# Substitutions in an antibody Fv against CowN

The target is the N(2)-fixation sustaining protein CowN from Vibrio.

Target sequence: MTMQTTIVRTQSQYSPISDEVKTEEMLDRVLGLIDNFKQDNKFWQHFKQKAIAMKNGQGPKTDAQFLLHSNVYYLRELFEDCEDEEGLNILEELERDCF

Starting Fv, numbered sequentially along each chain: VH: EVQLVESGGNLVQPGGSLRLSCEVSGFDISDSLLSWVRQAPGQGLEWLSIILSKKLIRYAESVKDRFTISRPDSKNTLYLQMNSLRAEDTGTYFCARLDGYPYQGMDVWGQGTTVTVSS VL: DIQMTQSPSSLSASVGDRVTITCQASQDIGDNLNWYQQKPGKAPKLLIYGADNLHTGVSSKFSGSGSGTHFTLTISSLQPEDIATYYCQQQNFTPLSFGGGTKVEIK

In silico complex, binder last:
Amino acid sequence: MTMQTTIVRTQSQYSPISDEVKTEEMLDRVLGLIDNFKQDNKFWQHFKQKAIAMKNGQGPKTDAQFLLHSNVYYLRELFEDCEDEEGLNILEELERDCF
Amino acid sequence: EVQLVESGGNLVQPGGSLRLSCEVSGFDISDSLLSWVRQAPGQGLEWLSIILSKKLIRYAESVKDRFTISRPDSKNTLYLQMNSLRAEDTGTYFCARLDGYPYQGMDVWGQGTTVTVSS
Amino acid sequence: DIQMTQSPSSLSASVGDRVTITCQASQDIGDNLNWYQQKPGKAPKLLIYGADNLHTGVSSKFSGSGSGTHFTLTISSLQPEDIATYYCQQQNFTPLSFGGGTKVEIK
């Protein structure tokens, strides 16, 4: 079940520069929250390892999108637990653009 | 209860086509990573494809351009369209759910459906 | 692509033996390594995820270890119900490659 019904807005069927920038910004934000609040959490430490590898250019570029979009429920919980309202807004934009 | 049930396996001629289905129950298919994995008789497991959305799909090189994974918005069903089938595509085809890419593995599997490509 | 080399391809051991299976990745995959058990005629079953985490409901006789490129699955005391083929799988990057499998039998 999707979180919210949103209209996927794209200027074309393919807009890789915007998606890559948003993906990178989200990864950076999540890494910051993990470092500050989730140091002892095994799930988030595994997430961090993968995110760092992707930021370092490892693996297919689309795998970062798999990482983020497959973990939306966990990301929402993280942002809620850390009271990161801007993170919640960015997450909602990513959900809307992907669906 | 979380379940995956494959169907559509059949005997088909080389060069033919076949569509496999994976019926999903007990979880929201739209938020899950779903994958197809096959196993030739007496052989190991081979990852084929993964889908999260229409935009987020990857394929193994061995089936790229011949197989298409899809998940129509209005159904709790995952599909694998297989075209230009070859004898080496013979095997049992499983659908599987990944819970939380990249962390938790393929935690739910169907029982498989058998495809035979034979002249 | 990441190649997974699993060894041995088969083994026979006595009831009660400690069994160790190894898996080698062609590049560093961190701890993104899963282990599966597949009994004849059945679907695979997840045993271990993230190199060393026991999946819910799996016996503690199974344990995993390793990181980077070298990983092991250990069965602490082999029993008849453990006759199966065991597969490792990397989940670091697509394609999500499996090892070739290790068939375990009782002498």
């Amino acid at each position: 079940m999707t979180m919210q019904t949103t209209i996927v807005r794209t200027q074309s069927q393919y807009s890789p520069i915007s998606d890559e920038v948003k993906t990178e910004e989200m990864l950076d934000r999540v890494l910051g929250l993990i470092d500050n609040f989730k140091q002892d959490n095994k799930f988030w430490q595994h997430f961090k390892q993968k995110a760092i590898a992707m930021k370092n250019g490892q693996g297919p570029k689309t795998d970062a999108q798999f990482l983020l979009h497959s973990n939306v429920y966990y990301l929402r919980e993280l942002f809620e637990d850390c009271e990161d309202e801007e993170g919640l807004n960015i997450l909602e934009e990513l959900e809307r653009d992907c669906f | 209860e979380v379940q995956l049930v494959e169907s559509g396996g059949n005997l088909v001629q080389p060069g033919g086509s076949l569509r496999l289905s994976c019926e999903v129950s007990g979880f929201d298919i739209s938020d899950s990573l779903l994958s197809w994995v096959r196993q030739a008789p007496g052989q190991g497991l081979e990852w084929l494809s993964i889908i999260l959305s229409k935009k987020l799909i990857r394929y193994a090189e061995s089936v790229k351009d011949r197989f298409t994974i899809s998940r129509p918005d209005s159904k709790n069903t995952l599909y694998l369209q297989m075209n230009s089938l070859r004898a080496e595509d013979t095997g049992t085809y499983f659908c599987a759910r990944l819970d939380g890419y990249p962390y938790q593995g393929m935690d739910v599997w169907g029982q498989g459906t058998t495809v035979t490509v034979s002249s | 692509d990441i190649q997974m080399t699993q060894s041995p391809s088969s083994l026979s051991a006595s009831v009660g033996d400690r069994v160790t299976i190894t898996c080698q990745a062609s590049q560093d995959i961190g701890d993104n390594l899963n282990w599966y058990q597949q009994k004849p005629g059945k679907a695979p079953k997840l045993l271990i995820y993230g190199a060393d985490n026991l999946h819910t409901g799996v016996s503690s006789k199974f344990s995993g270890s390793g990181s980077g490129t070298h990983f092991t699955l250990t069965i602490s005391s082999l029993q008849p119900e453990d006759i199966a083929t065991y597969y490792c799988q990397q989940q670091n990057f697509t394609p999500l490659s499996f090892g070739g499998g290790t068939k375990v039998e009782i002498k």

All structures and binding changes here are computed predictions, unconfirmed by measurement.

## Trial 1

Q: VH Lys55 hydrogen-bonds to the target's Asp97 backbone, and VL Asn32 grazes its Lys50. Could you tell me whether VH K55N and VL N32S improve affinity?

A: No, predicted affinity is steady, and the starting Fv remains the working design. VH Asn55 loses the bond and VL Ser32 still grazes, so that bond seems dispensable here.

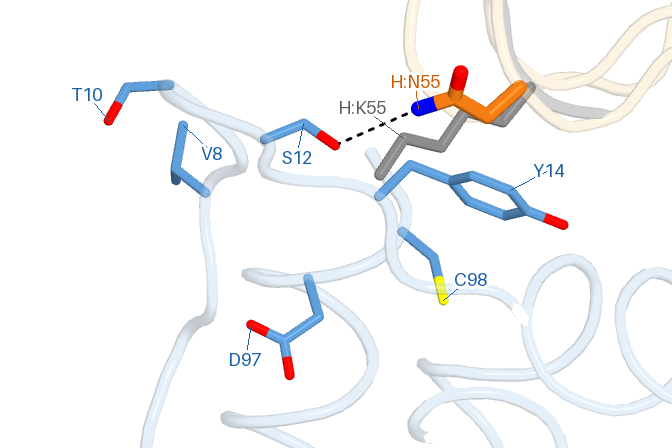
VH K55N near target Asp97 and Cys98, with the old side chain gray, the new orange and the target blue. These views use one predicted model apiece and draw its polar contacts as dashes; the text goes by what most predictions agree on, which may be fewer bonds.

## Trial 2

Q: In CDR-H3, VH Tyr101 contacts target Asp63 and Phe66, while VH Pro102 lies against target Lys50 and Leu67. With VH Y101G/P102M, does the binder hold on differently?

A: Yes, it is predicted to hold better, and both substitutions stay. The new residues hydrogen-bond through their backbones to target Asn71 and Lys50, respectively. A more flexible loop may settle more easily.

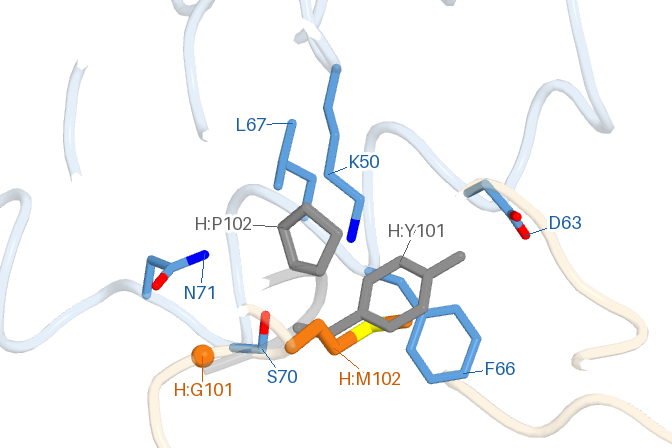
VH Y101G/P102M with target Lys50, Asp63, Phe66 and Asn71.

## Trial 3

Q: VH Ser53 hydrogen-bonds to the target's Cys98 backbone, and VL Asn32 now contacts its His46, Gln49 and Lys50. What's the verdict on VH S53T and VL N32D?

A: Favorable: stronger predicted binding, so both are kept. VH Thr53 rests against target Cys98, and VL Asp32 forms a salt bridge with target Lys50. Charge pairing plausibly helps, though neither substitution is tested alone.

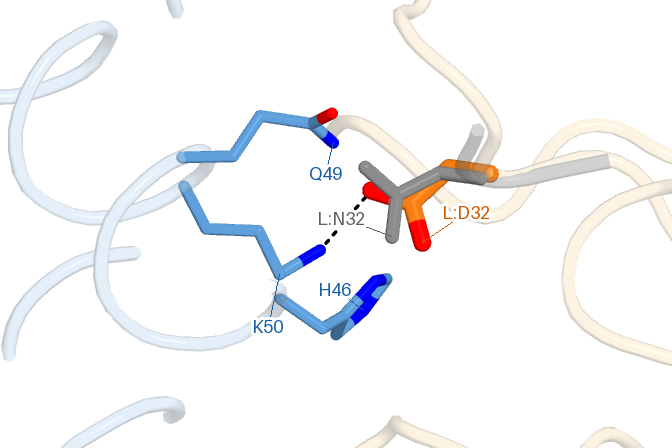
VL N32D with target His46, Gln49 and Lys50.

## Trial 4

Q: VH Leu56 covers target Gln65, Phe66, His69 and Cys98, while VH Met102 makes only glancing contact. VL Asp31 hydrogen-bonds to target His46 and Gln49, and VL Phe93 spans the target's Ala53–Asp63 region. Is VH L56T/M102H with VL D31V/F93N worth synthesizing?

A: No, it is predicted to bind far worse. The pose shifts, leaving VH Thr56 with only target Gln65 and VL Asn93 with only target Asp63. Lost hydrophobic coverage probably contributes.

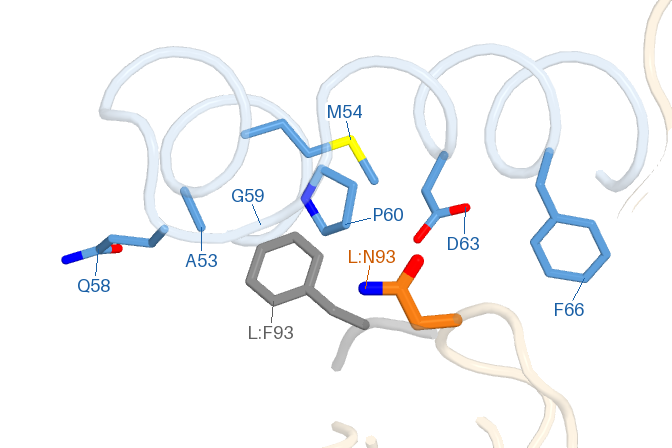
VL F93N with target Ala53, Met54, Pro60 and Asp63.

## Trial 5

Q: VH Ser30 has no steady contact, while VH Leu56 lies across target Gln65, Phe66, His69 and Cys98. Does VH S30N/L56I improve affinity?

A: No, predicted affinity drops sharply. VH Asn30 stays uninvolved, and both VH Ile56 and VH Thr53 lose target Cys98. Isoleucine's branching near the backbone may fit poorly, but the contacts hardly explain so large a drop.

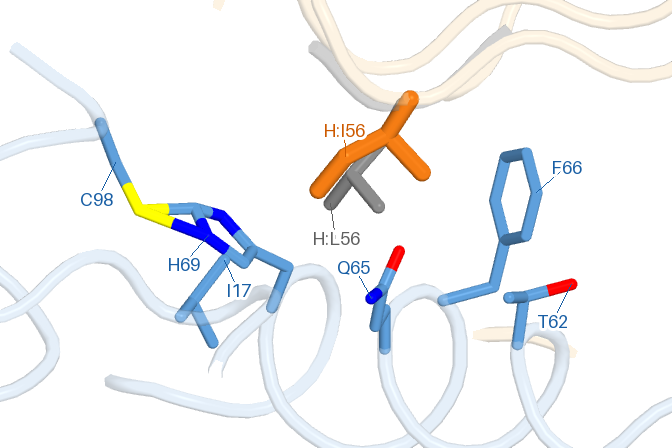
VH L56I with target Gln65, Phe66, His69 and Cys98.

## Trial 6

Q: VH Leu33 and Leu52 both rest on target Phe66 and Ser70. VH Lys55 contacts target Asp97 and Cys98, and VL Gly30 brushes target Gln49. If we swap in VH L33Y/L52A/K55R and VL G30L, does the hold change?

A: Yes, the modelled hold improves, and this becomes the working design. VH Tyr33 adds hydrogen bonds to target His69 and Ser70, perhaps using room freed by VH Ala52. VH Arg55 keeps lysine's contacts, and VL Leu30 settles against target His46 and Gln49.

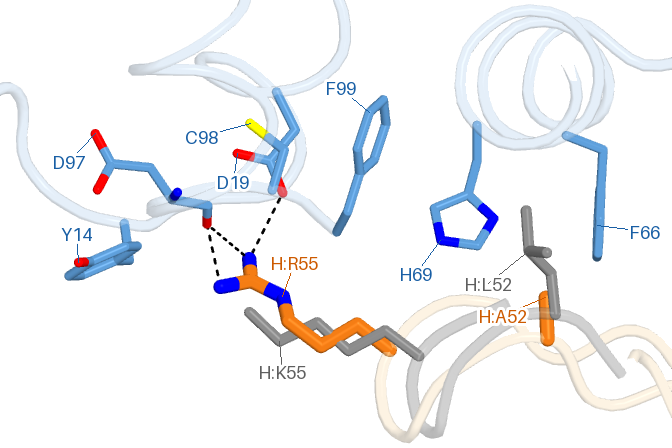
VH L52A/K55R with target Phe66, His69, Asp97 and Cys98.

## Trial 7

Q: VH Arg58 forms a salt bridge with target Asp63 and contacts Thr62 and Phe66, while VL Gln91 skims target Lys50. What's the verdict on VH R58Q and VL Q91E?

A: Favorable: predicted binding strengthens, and both carry forward. VH Gln58 gives up the salt bridge but adds target Pro60, and VL Glu91 has no steady contact. The gain may be indirect, since VL Asp31 now pairs with target Lys42 and VH Tyr103 meets target Lys50 and Leu67.

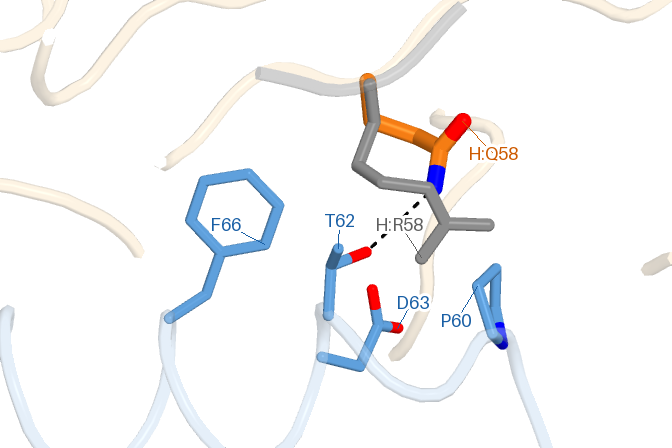
VH R58Q with target Pro60, Thr62, Asp63 and Phe66.

## Trial 8

Q: VH Thr53 touches target Phe99, VL Asp31 engages target Lys42 and His46, VL His55 has no steady partner, and VL Thr94 contacts target Asp63 and Phe66. Is VH T53S with VL D31S/H55E/T94S worth making?

A: No, it is predicted to bind worse. VL Ser31 loses the salt bridge, and VL Ser94 loses target Phe66 and its side-chain bond to Asp63. The serines may simply reach too little.

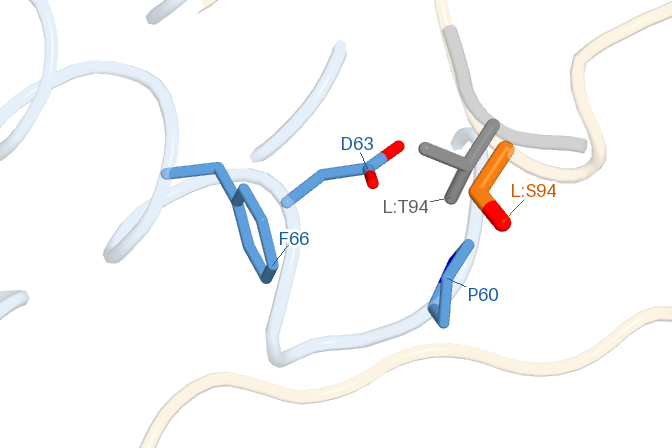
VL T94S with target Pro60, Asp63 and Phe66.

## Trial 9

Q: VH Arg55 now pairs with target Asp19 and hydrogen-bonds to the Tyr14 and Asp97 backbones. VL Thr94 contacts target Asp63 and Phe66. Do VH R55W and VL T94S improve affinity?

A: No, predicted affinity falls. VH Trp55 touches only target Gln11, while VL Ser94 keeps its bonds to target Asp63 but loses Phe66. Losing arginine's polar network is a plausible cause.

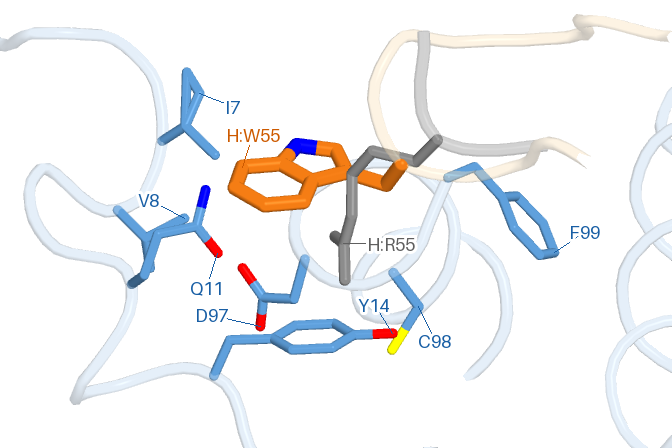
VH R55W with target Gln11, Tyr14 and Asp97.

## Trial 10

Q: VH Gly100 brushes target Ser70, and VH Met102 contacts target Phe66 and Ser70. VL Asp31 pairs with target Lys42, and VL Phe93 covers target Ala53, Met54 and the nearby loop. Does VH G100T/M102Q with VL D31S/F93T hold differently?

A: Yes, it is predicted to lose hold. VH Gln102 turns to target Tyr74, the salt bridge disappears, and VL Thr93 only hydrogen-bonds to target Gln58. These new polar contacts apparently fail to compensate.

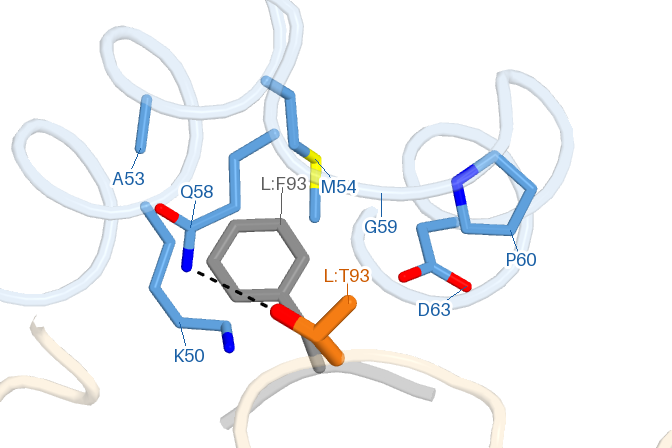
VL F93T with target Ala53, Met54, Gln58 and Gly59.

## Trial 11

Q: VH Thr53 and Leu56 share target Phe99, VH Tyr103 lies on target Lys50, Leu67 and Ser70, and VL Asp31 pairs with target Lys42. What's the verdict on VH T53S/L56F/Y103R and VL D31K?

A: Unfavorable: weaker predicted binding. VH Phe56 adds target Phe66, but VH Arg103 moves toward target Tyr74, and VH Ser53 and VL Lys31 lose contact. New positive charges probably suit the target's Lys42 and Lys50 poorly.

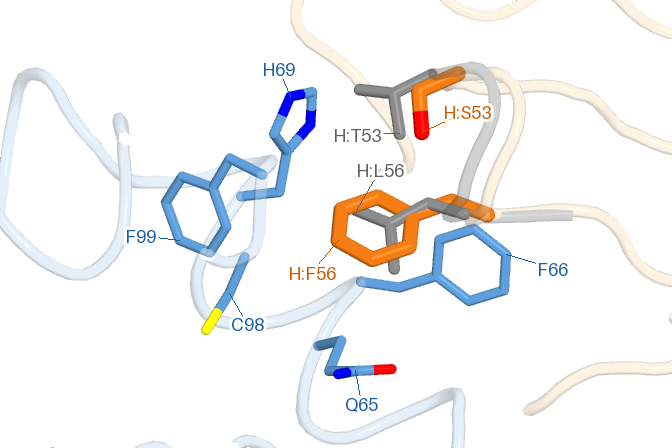
VH T53S/L56F with target Phe66, His69 and Phe99.

## Trial 12

Q: VH Tyr33 hydrogen-bonds to target His69 and Ser70, and VH Ala52 touches target Phe66. VH Tyr103 lies against target Lys50, which pairs with VL Asp32. Is VH Y33I/A52L/Y103N with VL D32T worth synthesizing?

A: No, it is expected to bind far worse. VH Ile33 cannot make tyrosine's hydrogen bonds, VH Asn103 shifts to target His46, and VL Thr32 loses the salt bridge. These losses likely add up.

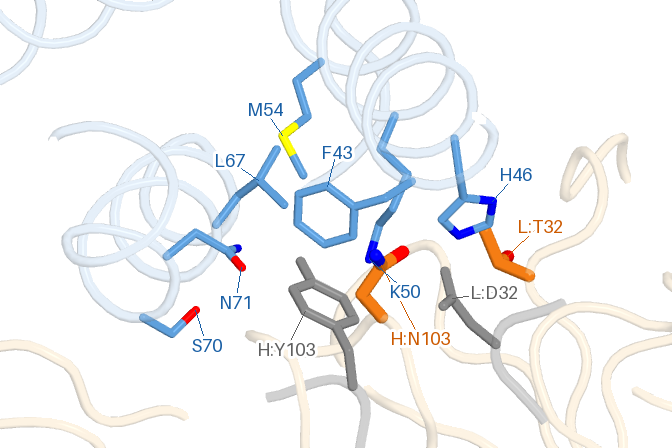
VH Y103N and VL D32T with target His46, Lys50 and Leu67.

## Trial 13

Q: VH Met102 contacts target Phe66 and Ser70, and VL Phe93 covers target Ala53, Met54, Gln58, Gly59 and Asp63. Do VH M102I and VL F93T improve affinity?

A: No, computed affinity drops. VH Ile102 preserves methionine's contacts, whereas VL Thr93 is left with a hydrogen bond to target Gln58. The missing ring is the likelier cause, though the salt bridge to target Lys42 also goes.

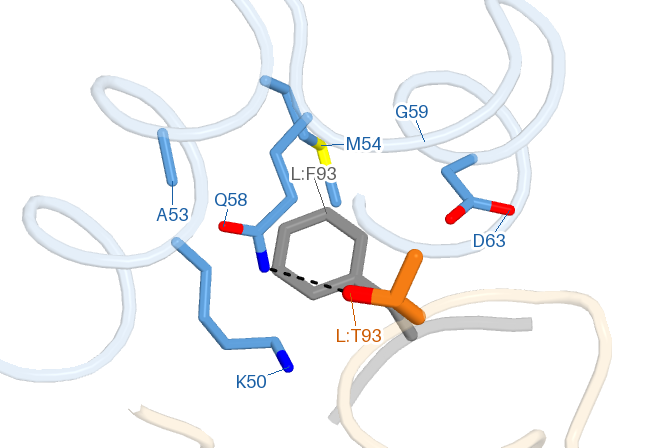
VL F93T with target Ala53, Met54, Gln58 and Asp63.

## Trial 14

Q: VH Tyr33 engages target Phe66, His69 and Ser70, and VL Asp31 engages target Lys42 and His46. With VH Y33R and VL D31S, does the hold change?

A: Yes, the predicted hold weakens. Both new side chains only skim the target. Flexible arginine apparently cannot reproduce tyrosine's flat ring and well-placed hydroxyl, and serine cannot form a salt bridge.

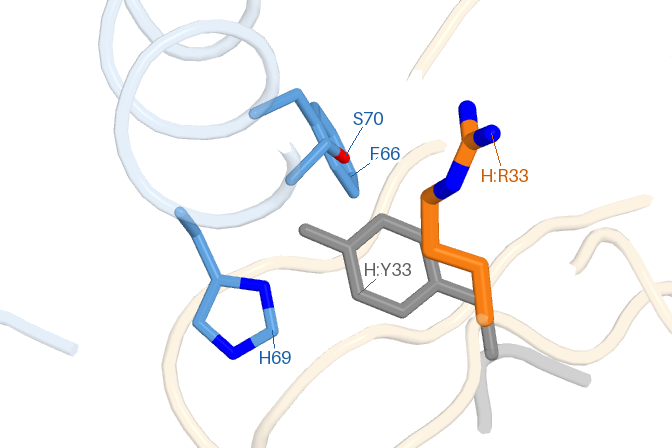
VH Y33R with target Phe66, His69 and Ser70.

## Trial 15

Q: VH Tyr33 hydrogen-bonds to target His69 and Ser70, and VL Thr94 to target Asp63. What's the verdict on VH Y33R and VL T94L?

A: Unfavorable: much weaker predicted binding. VH Arg33 again makes little contact. VL Leu94 keeps its backbone bond but has no hydroxyl for target Asp63, which may leave that charge poorly satisfied.

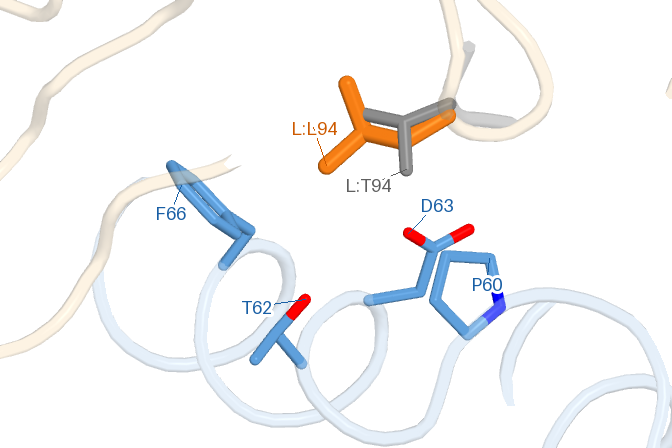
VL T94L with target Asp63 and Phe66.

## Trial 16

Q: VH Leu56 rests on target Gln65, His69 and Phe99, while VH Ile57, VH Gly101 and VL Asn92 only graze the target. Is VH L56N/I57S/G101D with VL N92A worth making?

A: No, its modelled binding is far weaker. VH Asn56 trades leucine's partners for target Phe66, and the salt bridge to target Lys42 disappears. Lost nonpolar contact may matter, as may lost glycine flexibility in CDR-H3.

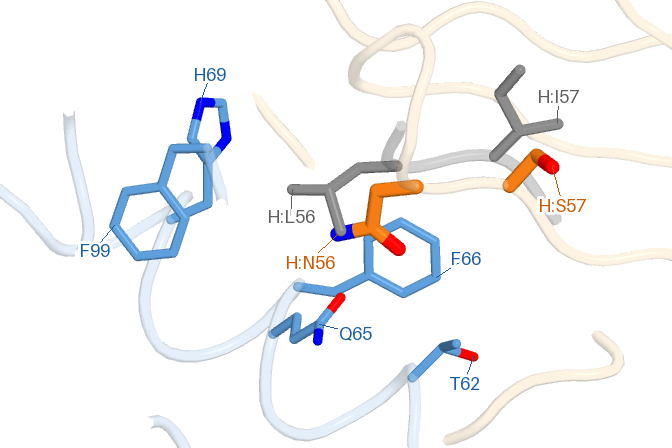
VH L56N/I57S with target Gln65, Phe66, His69 and Phe99.

## Trial 17

Q: VH Arg55 pairs with target Asp19, and VH Gln58 contacts target Pro60, Thr62 and Phe66. VH Tyr103 lies on target Lys50, Leu67 and Ser70, and VL Thr94 hydrogen-bonds to target Asp63. Do VH R55M/Q58N/Y103W and VL T94Q improve affinity?

A: No, predicted affinity declines. VH Trp103 and VL Gln94 broaden their contacts, but VH Met55 loses the polar bonds and the shorter VH Asn58 hardly reaches. The losses seem to outweigh the gains.

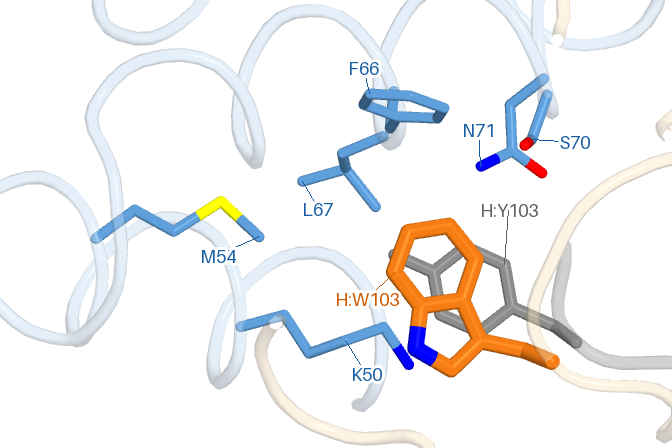
VH Y103W with target Lys50, Phe66, Leu67 and Ser70.

## What CowN wants from a binder

The best design is the working design from trial 7, predicted to bind far better than the start. It carries VH L33Y/L52A/S53T/K55R/R58Q/Y101G/P102M and VL G30L/N32D/Q91E.

Final sequence: VH: EVQLVESGGNLVQPGGSLRLSCEVSGFDISDSYLSWVRQAPGQGLEWLSIIATKRLIQYAESVKDRFTISRPDSKNTLYLQMNSLRAEDTGTYFCARLDGGMYQGMDVWGQGTTVTVSS VL: DIQMTQSPSSLSASVGDRVTITCQASQDILDDLNWYQQKPGKAPKLLIYGADNLHTGVSSKFSGSGSGTHFTLTISSLQPEDIATYYCQQENFTPLSFGGGTKVEIK

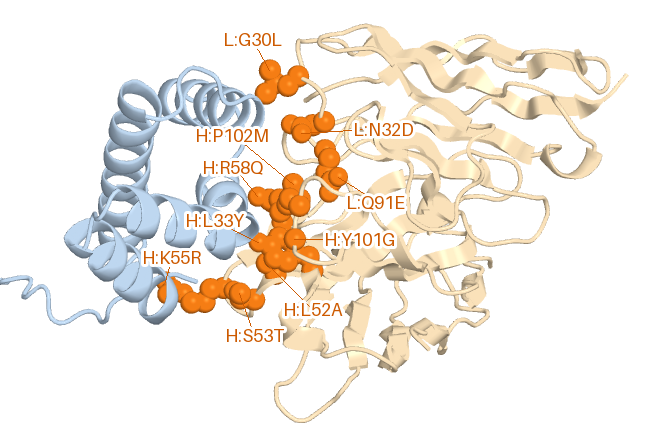
The final complex, target pale blue and binder pale orange, with side chains that differ from the start as orange spheres.

Substitutions always came in groups, so individual preferences are inferences. Around the target's helical Phe66, His69 and Ser70, the predictions favor tyrosine at VH 33 beside a small VH 52, leucine at VH 56 and glutamine at VH 58. In CDR-H3 they favor glycine at VH 101, a nonpolar VH 102 and an aromatic VH 103.

Target Lys42 and Lys50 suit aspartates at VL 31 and 32, with VL Leu30 alongside. Target Asp19 and nearby backbone carbonyls suit VH Arg55. The patch around target Met54 suits an aromatic VL 93, and target Asp63 a hydrogen-bond donor such as VL Thr94.

The predictions argue against small polar residues at VH 56 or VL 93, removing or reversing the CDR-L1 negative charges, and giving up the hydrogen bonds of VH Tyr33 or VL Thr94.